# Reshaping an antibody Fv against an ABM domain protein

The target was an ABM domain-containing protein from Acetobacteraceae.

Target sequence: MYVVIRRYAAGAKAEEVARRVGEGLVPVLRDLPGFRAYYAFVGEDGRPVSVSIVTSRSTALAANERAREWVVANMADLVPDPPEVVMGTMLVDAATFGEEAAEKEQDGHSPAPWADSGI

Starting Fv, each chain numbered sequentially: VH: QVQLQQSGAELARPGASVKLSCKASGYTFTSYFMNWVKQRTGQGLEWIGEIVPSKDRTYYNEKFKGKATLTADKSSSTAYMQLSSLTSEDSAVYFCTRSSAADSSDLDYFKYWGQGTLVTVSA VL: QAVVTQESALTTSPGETVTLTCRSSTGTENTFMSANWVQEKPDHLFTGLIGGTDIRLPGVPARFSGSLIGDKAALTITGAQTEDEAIYFCALTLWKGYVFGGGTKLTVL

The predicted pose of the binder on its target:
């Protein structure tokens, strides 16, 4: 698993930027082989941030290209500067902690439709 | 099969303008970006600019602002580049080449090129 | 404005491994989003080989690979063939736009 954090410059419309990215870019990223998760928020410093969880470094690079292409086409005037990008191998997998069905194998295992119940 | 068919050679005088065309076929024109590239003899390649046909957005290399104007006609799947106020420095071969948009069916990084259009500017 | 530097020429032999490099400099720092590699054969026959730094484009022979080596982008040809004699351009992706290098002429003898 691989993590990509993109942190954009602060701006007057940071919350709108983050929302539009979440609504418009997410469908594009979900079509990438190896897409797992995406989060967008505005930091307390006013900077829009996106987090992508993907299966490999190759998918992370493709996700960066898709994100750039989307911003160029849709909101280049609101996002004139490149993001600061932090990428790395996931050392702690929170989805693993949400998968209690596998841990309960001995506790009267049943189909845990709840592979998603780690909420 | 992706093809980029460019217009024929241009002979122009200094101070004139020319308009080059690049007709795309074999793919959805509005799902990709179109780029223009200049090649002069003994020089490398120079990126001129990019047009986003689906949004009518253009981006230029600073060197070519005021020199080049990119447009597209979605109904004919054709990209255009107009070069204005021509000088001998504009004599070159000009290429169109495709790049990916976010909603492209695949990632494309200058895979496909037009055959080039020779522009000659002479007094 | 970024300047992209490539070797002007390289010579190799059939079956050898050769690596072409591409570096950007902008003021005091090298920055680019990704690197792309394009082959030019005689009569302006251009085709893309590598995009997104290490993605081999459809139909490109497996002997071509892209990578990063330090602050440089690299194109490696593993087992060069005589038909690989060409000019190879690097195109660095910026946030808005591209910068091409001067090209590397590869001779295969």
């Amino acid at each position: 698993m691989y993590v990509v954090i993109r942190r954009y410059a602060a701006g007057a419309k940071a919350e709108e930027v983050a929302r539009r990215v979440g609504e418009g870019l997410v469908p594009v990223l979900r079509d990438l082989p190896g897409f797992r998760a995406y989060y967008a928020f505005v930091g307390e410093d006013g900077r829009p941030v996106s987090v992508s969880i993907v299966t490999s470094r190759s998918t992370a690079l493709a996700a960066n290209e898709r994100a750039r292409e989307w911003v160029v086409a849709n909101m280049a005037d609101l996002v004139p500067d490149p993001p600061e990008v932090v990428m790395g191998t996931m050392l702690v997998d929170a989805a693993t902690f949400g998968e209690e069905a596998a841990e309960k194998e001995q506790d009267g295992h049943s189909p845990a439709p709840w592979a998603d119940s780690g909420i | 099969q992706v093809q980029l068919q460019q217009s024929g050679a241009e002979l122009a005088r200094p101070g004139a303008s020319v308009k080059l065309s690049c007709k795309a076929s074999g793919y959805t024109f509005t799902s990709y970006f179109m780029n223009w590239v200049k090649q002069r003899t003994g020089q490398g390649l120079e990126w001129i600019g990019e047009i986003v046909p689906s949004k009518d957005r253009t981006y230029y290399n600073e060197k070519f602002k005021g020199k080049a104007t990119l447009t597209a006609d979605k109904s004919s799947s054709t990209a255009y580049m107009q070069l204005s106020s021509l000088t001998s420095e504009d004599s070159a071969v000009y290429f169109c080449t495709r790049s990916s948009a976010a909603d492209s069916s695949d990632l494309d990084y200058f895979k496909y090129w037009g055959q080039g259009t020779l522009v000659t500017v002479s007094a | 404005q970024a300047v992209v530097t490539q070797e002007s020429a390289l010579t190799t032999s059939p079956g050898e491994t050769v690596t072409l490099t591409c570096r950007s400099s902008t003021g005091t720092e090298n920055t680019f989003m990704s690197a792309n590699w394009v082959q030019e054969k005689p009569d302006h026959l251009f085709t893309g080989l590598i995009g997104g730094t290490d993605i081999r484009l459809p139909g490109v022979p497996a002997r071509f690979s892209g990578s990063l080596i330090g602050d440089k982008a690299a194109l490696t040809i593993t087992g060069a063939q005589t038909e690989d004699e060409a000019i190879y351009f690097c195109a660095l992706t910026l946030w808005k736009g591209y910068v091409f290098g001067g090209g590397t002429k590869l001779t295969v003898l």

Every structure and binding change described here was predicted by computer, not measured.

## Round 1: heavy-chain Tyr109Arg

We began in CDR-H3, where Tyr109 rested against Glu65 on a target helix. With arginine there, predicted binding was stronger, and this design became the parent. Arg109 formed salt bridges with target Glu65 and Glu69, which probably outweighed repulsion from the target's nearby Arg68.

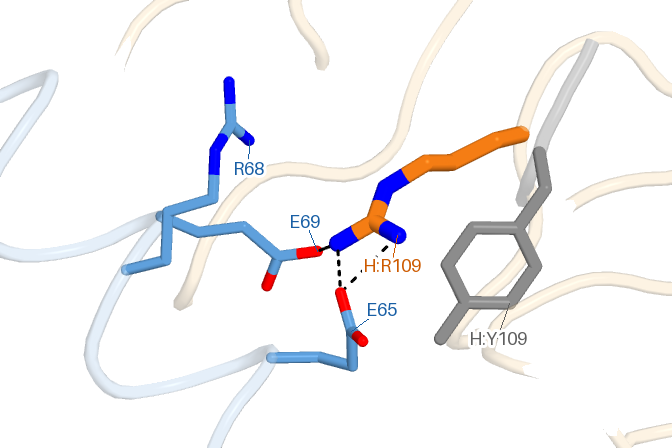
Heavy-chain Tyr109Arg beside target Glu65, Arg68 and Glu69, with the old side chain gray, the new one orange and target residues blue. These views use one predicted model apiece and draw its polar contacts as dashes; the text goes by what most predictions agree on, which may be fewer bonds.

## Round 2: heavy-chain Phe33Ser and Lys55Leu

Phe33, in CDR-H1, covered target Glu69, Val72 and Ala73, while Lys55, in CDR-H2, leaned on Ala73. The double mutant ranked far worse and was dropped. It could not be placed reliably, so its contacts were unknown, though losing a broad aromatic surface was one plausible cause.

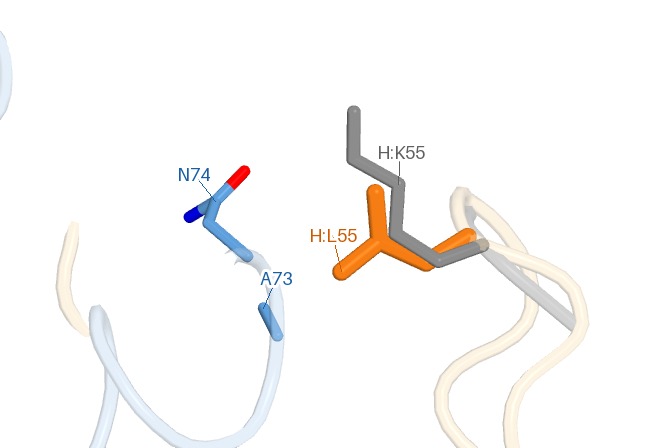
Heavy-chain Lys55Leu near target Ala73 and Asn74, with the variant laid onto the parent's pose.

## Round 3: heavy-chain Ser104Thr and light-chain Asp54Tyr

Ser104 hydrogen-bonded to target Arg66 through both backbone and side chain. Asp54, in CDR-L2, only grazed target Ser58 and Leu61. Predicted binding weakened, so the parent stayed. Thr104 kept just the backbone bond, while Tyr54 met target Leu61 and hydrogen-bonded to target Arg57. Losses elsewhere, including heavy-chain Asp106's backbone bond to Arg66, may have outweighed those gains.

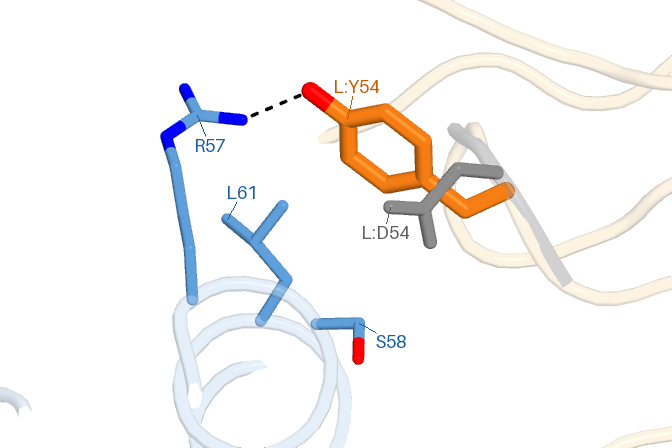
Light-chain Asp54Tyr beside target Arg57, Ser58 and Leu61.

## Round 4: heavy-chain Leu107Ile and light-chain Ser34Ala

Leu107 lay against target Ala62 and Arg66, and Ser34, in CDR-L1, hydrogen-bonded to target Glu65. This pair ranked far below the parent and was discarded. Both new residues only brushed the helix. Isoleucine branches closer to the backbone than leucine and may have fitted poorly, while alanine had no hydroxyl to offer.

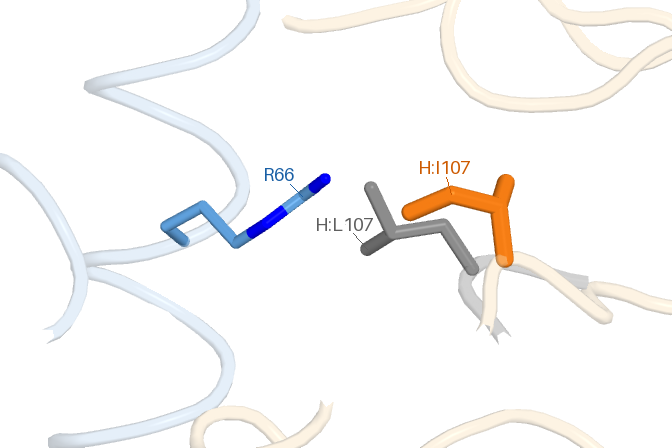
Heavy-chain Leu107Ile near target Arg66, with the old binder laid onto the new pose.

## Round 5: heavy-chain Ala102Met and light-chain Tyr98Gln

Ala102 nestled among target Val28, Glu69 and Trp70, and Tyr98, in CDR-L3, hydrogen-bonded to target Arg68. The variant was predicted to bind much more weakly, and the parent stood. The pose shifted, both new side chains made only glancing contact, and several heavy-chain contacts with target Ala73 vanished. Methionine may have been too large for alanine's niche, although the lost tyrosine bond could also have mattered.

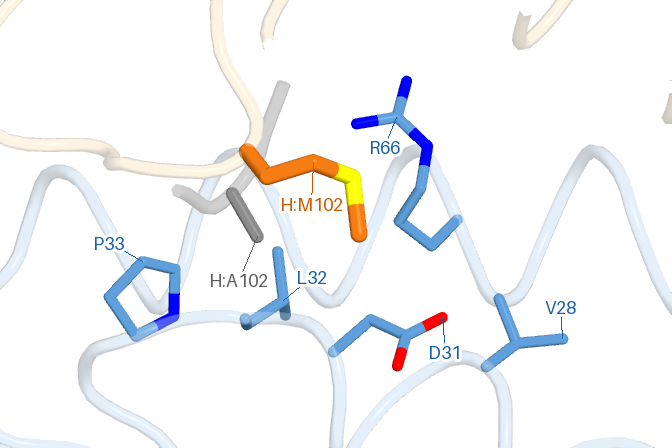
Heavy-chain Ala102Met with target Val28, Asp31, Leu32, Pro33 and Arg66, the old binder laid onto the new pose.

## Round 6: heavy-chain Tyr59Ile and light-chain Thr93Gly

Tyr59, in CDR-H2, touched target Val72 and Ala76 and hydrogen-bonded to Val72's backbone. Thr93, in CDR-L3, sat against target Arg68. Together the mutations ranked worse and were left behind. Ile59 kept only the Val72 packing, Gly93 made no lasting contact, and the binder moved. Trimming both supports probably loosened its seating.

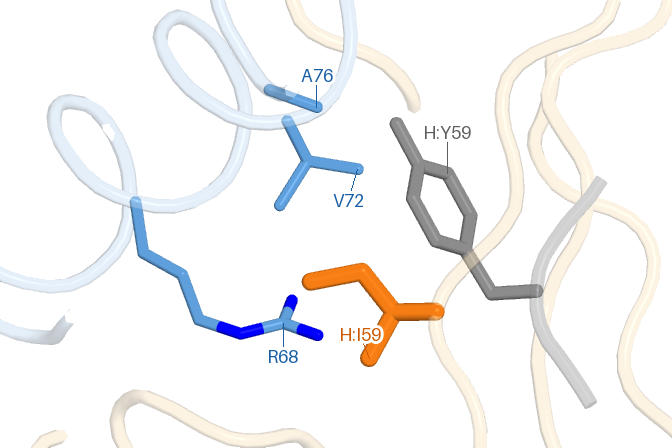
Heavy-chain Tyr59Ile beside target Arg68, Val72 and Ala76.

## Round 7: heavy-chain Tyr59Phe and light-chain Thr93Trp

The same two residues, resting on target Val72, Ala76 and Arg68, were next given other aromatic side chains or, for Thr93, a first one. Predicted binding was much weaker, and the parent remained. Phe59 touched Val72 but lacked the hydroxyl for the backbone bond. Trp93 still met Arg68, but its bulk may have disturbed light-chain Trp95, which lost a bond to target Val79's backbone.

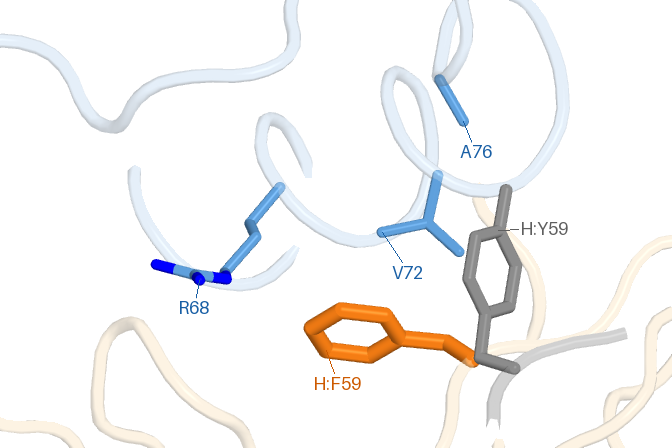
Heavy-chain Tyr59Phe beside target Arg68, Val72 and Ala76.

## Round 8: light-chain Gly52Ile and Asp54Thr

In CDR-L2, Gly52 skimmed target Leu61 and Glu65, and Asp54 skimmed Ser58 and Leu61. This variant ranked better and became the parent. Ile52 settled against Leu61 and Glu65, whereas Thr54 remained peripheral. The added hydrophobic packing was the likelier explanation, though neither mutation was tested alone.

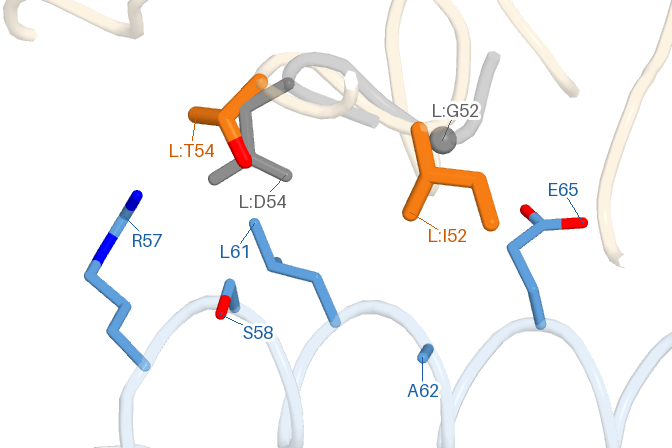
Light-chain Gly52Ile and Asp54Thr beside target Arg57, Ser58, Leu61, Ala62 and Glu65.

## Round 9: heavy-chain Phe33Gly and Ala102Gly

Phe33 spanned target Glu69, Val72 and Ala73. Ala102 touched target Glu69 and Trp70, and its backbone bonded to Glu69. With two glycines, the design was predicted to bind far more weakly and was set aside. Gly33 held no stable contact and Gly102 only faint ones. Lost packing and a more flexible backbone could both have contributed.

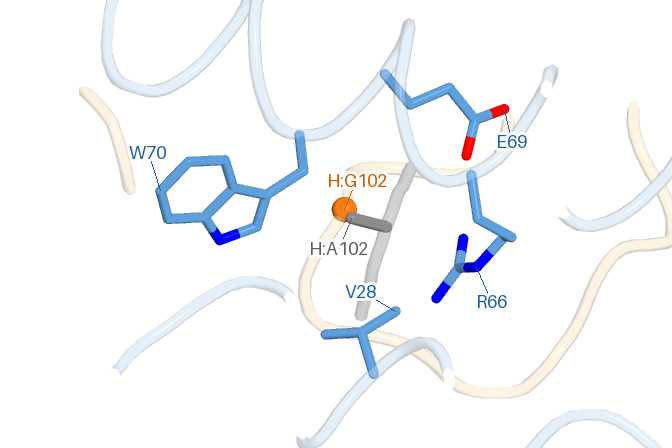
Heavy-chain Ala102Gly among target Val28, Arg66, Glu69 and Trp70.

## Round 10: heavy-chain Ala102Ile and light-chain Ile52Leu

Ala102 again started against target Glu69 and Trp70, and Ile52 against target Leu61 and Glu65. The pair ranked far worse, leaving the parent in place. Ile102 made only a backbone bond to target Arg66, and Leu52 exchanged Leu61 for Ala62. Methionine, glycine and isoleucine had all lost alanine's packing, suggesting a niche sized for a methyl group, though each came with a second mutation.

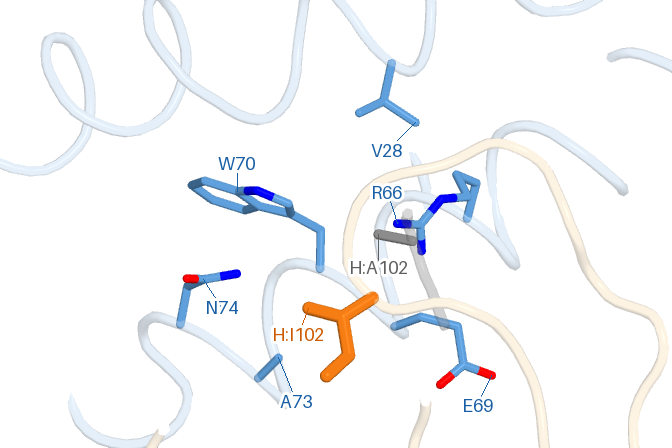
Heavy-chain Ala102Ile with target Val28, Arg66, Glu69, Trp70, Ala73 and Asn74.

## Round 11: heavy-chain Phe33Gln and Tyr59Leu

These two rings shared target Val72, with Phe33 also reaching Glu69 and Ala73, and Tyr59 reaching Ala76. Replacing them weakened predicted binding, so neither mutation was kept. Gln33 found no consistent partner, and Leu59 scarcely reached Val72 and could not bond to its backbone. This stretch of helix seemed to suit the original aromatics.

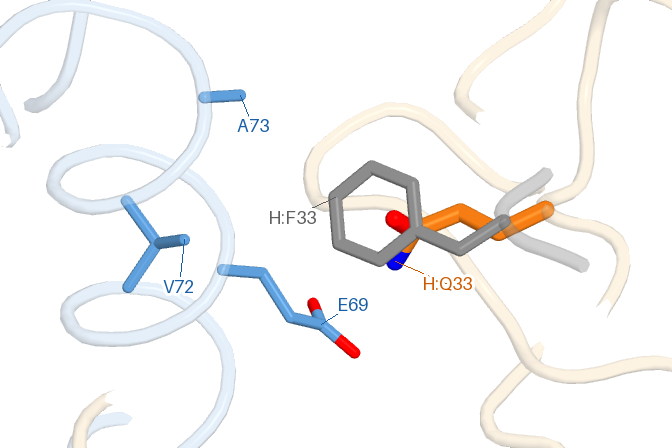
Heavy-chain Phe33Gln beside target Glu69, Val72 and Ala73.

## Round 12: light-chain Thr93Pro and Lys96Arg

Within CDR-L3, Thr93 contacted target Arg68, and Lys96 contacted Pro80 in a target loop. The variant ranked far worse and was dropped. Pro93 touched target Glu65 instead, while Arg96 met Val72 and bonded to Ala76's backbone. Heavy-chain Phe33 and Ala102 each lost a contact, so proline's rigidity or arginine's reach may have unsettled the wider fit.

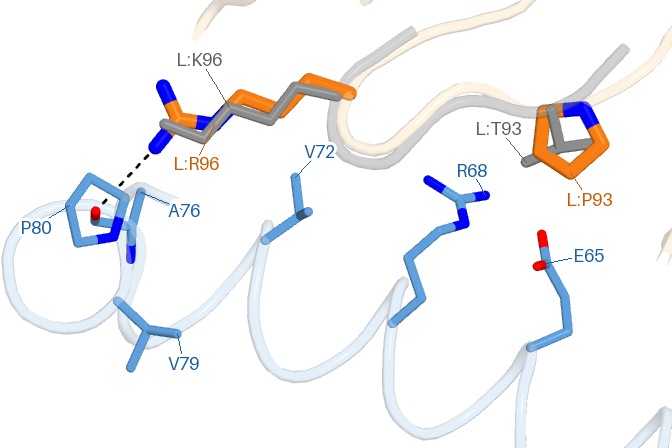
Light-chain Lys96Arg and Thr93Pro with target Glu65, Arg68, Val72, Ala76, Val79 and Pro80.

## Round 13: heavy-chain Arg57Ile

The heavy chain's Arg57 lay on target Ala73 and hydrogen-bonded to its backbone. Isoleucine left predicted binding essentially unchanged, and the parent was retained. Ile57 preserved the packing without the bond, while heavy-chain Lys55 gained a bond to target Asn74. Arginine's bond appeared dispensable, or was compensated.

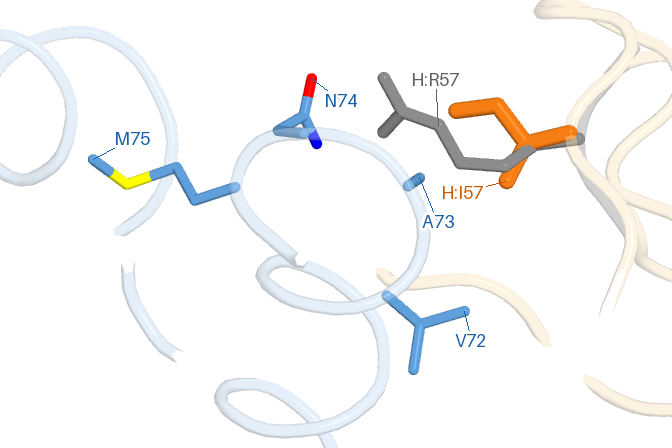
Heavy-chain Arg57Ile beside target Val72, Ala73, Asn74 and Met75.

## Round 14: heavy-chain Val52Ile and light-chain Ser34Pro

Val52 touched target Ala73, while Ser34 by now only brushed target Glu65. The pair ranked about level with the parent and was not adopted. Heavy-chain Ile52 reached both Val72 and Ala73, and Pro34 rested on Glu65. Lost hydrogen bonds from heavy-chain Arg57 and Ser104 may have offset that extra packing.

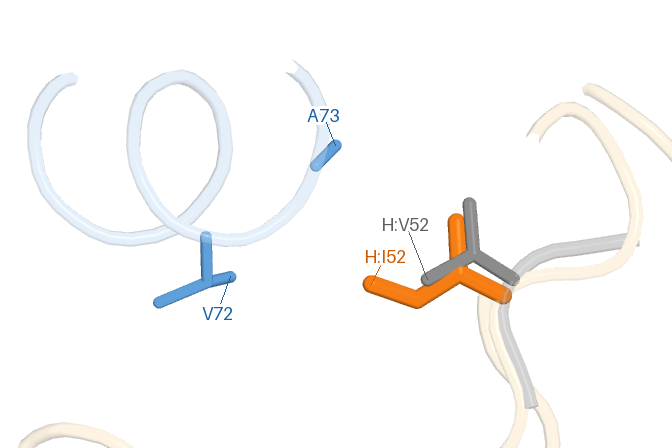
Heavy-chain Val52Ile beside target Val72 and Ala73.

## Round 15: light-chain Thr54Glu and Lys96Val

Thr54 hovered near target Arg57 and Leu61, and Lys96 lay against target Pro80. This design was predicted to bind more tightly and became the parent. Glu54 formed a salt bridge with target Arg57 and leaned on Leu61, while Val96 made only light contacts. Glutamate's charge and reach offered a plausible reason, but valine's share could not be separated.

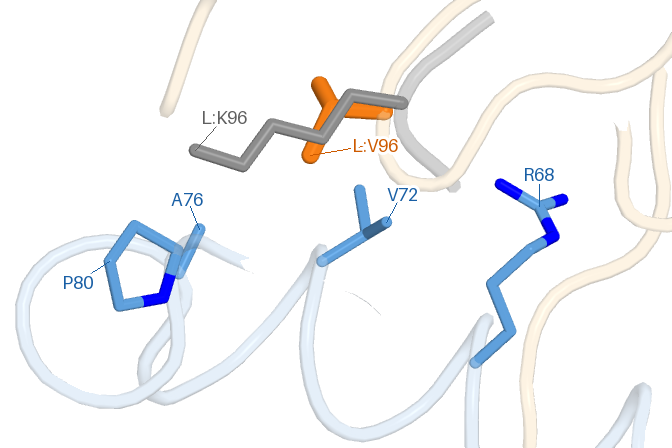
Light-chain Lys96Val with target Arg68, Val72, Ala76 and Pro80.

## What this target wants

The round 15 design was the best overall, ranking far above the start with a confidently predicted interface. It carried heavy-chain Tyr109Arg and light-chain Gly52Ile, Asp54Glu and Lys96Val.

Final sequences: VH: QVQLQQSGAELARPGASVKLSCKASGYTFTSYFMNWVKQRTGQGLEWIGEIVPSKDRTYYNEKFKGKATLTADKSSSTAYMQLSSLTSEDSAVYFCTRSSAADSSDLDRFKYWGQGTLVTVSA VL: QAVVTQESALTTSPGETVTLTCRSSTGTENTFMSANWVQEKPDHLFTGLIGITEIRLPGVPARFSGSLIGDKAALTITGAQTEDEAIYFCALTLWVGYVFGGGTKLTVL

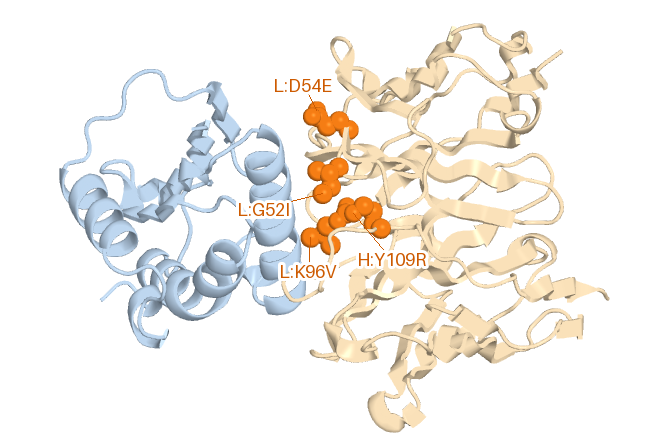
The final complex, with the target pale blue, the binder pale orange and side chains that differ from the start as orange spheres.

The predictions favored complementary charge and close packing along the target's helical face. The clearest gain, isolated by a single mutation, was heavy-chain Arg109 facing target Glu65 and Glu69. Paired mutations supported a hydrophobic light-chain Ile52 against target Leu61 and an acidic light-chain Glu54 opposite target Arg57.

They also favored keeping the heavy chain's aromatic Phe33, hydroxyl-bearing Tyr59, small Ala102 and nonpolar Leu107, with the CDR-H3 backbone bonded to target Arg66. Light-chain Thr93 and Tyr98 held target Arg68, and Trp95, never mutated, spanned that residue, Tyr8, Val71 and the loop from Val79 to Pro83. Heavy-chain positions 52 and 57 tolerated isoleucine.

On the evidence of paired mutations, the predictions argued against resizing heavy-chain Ala102, replacing heavy-chain Phe33 or Tyr59, or putting glycine, tryptophan or proline at light-chain position 93.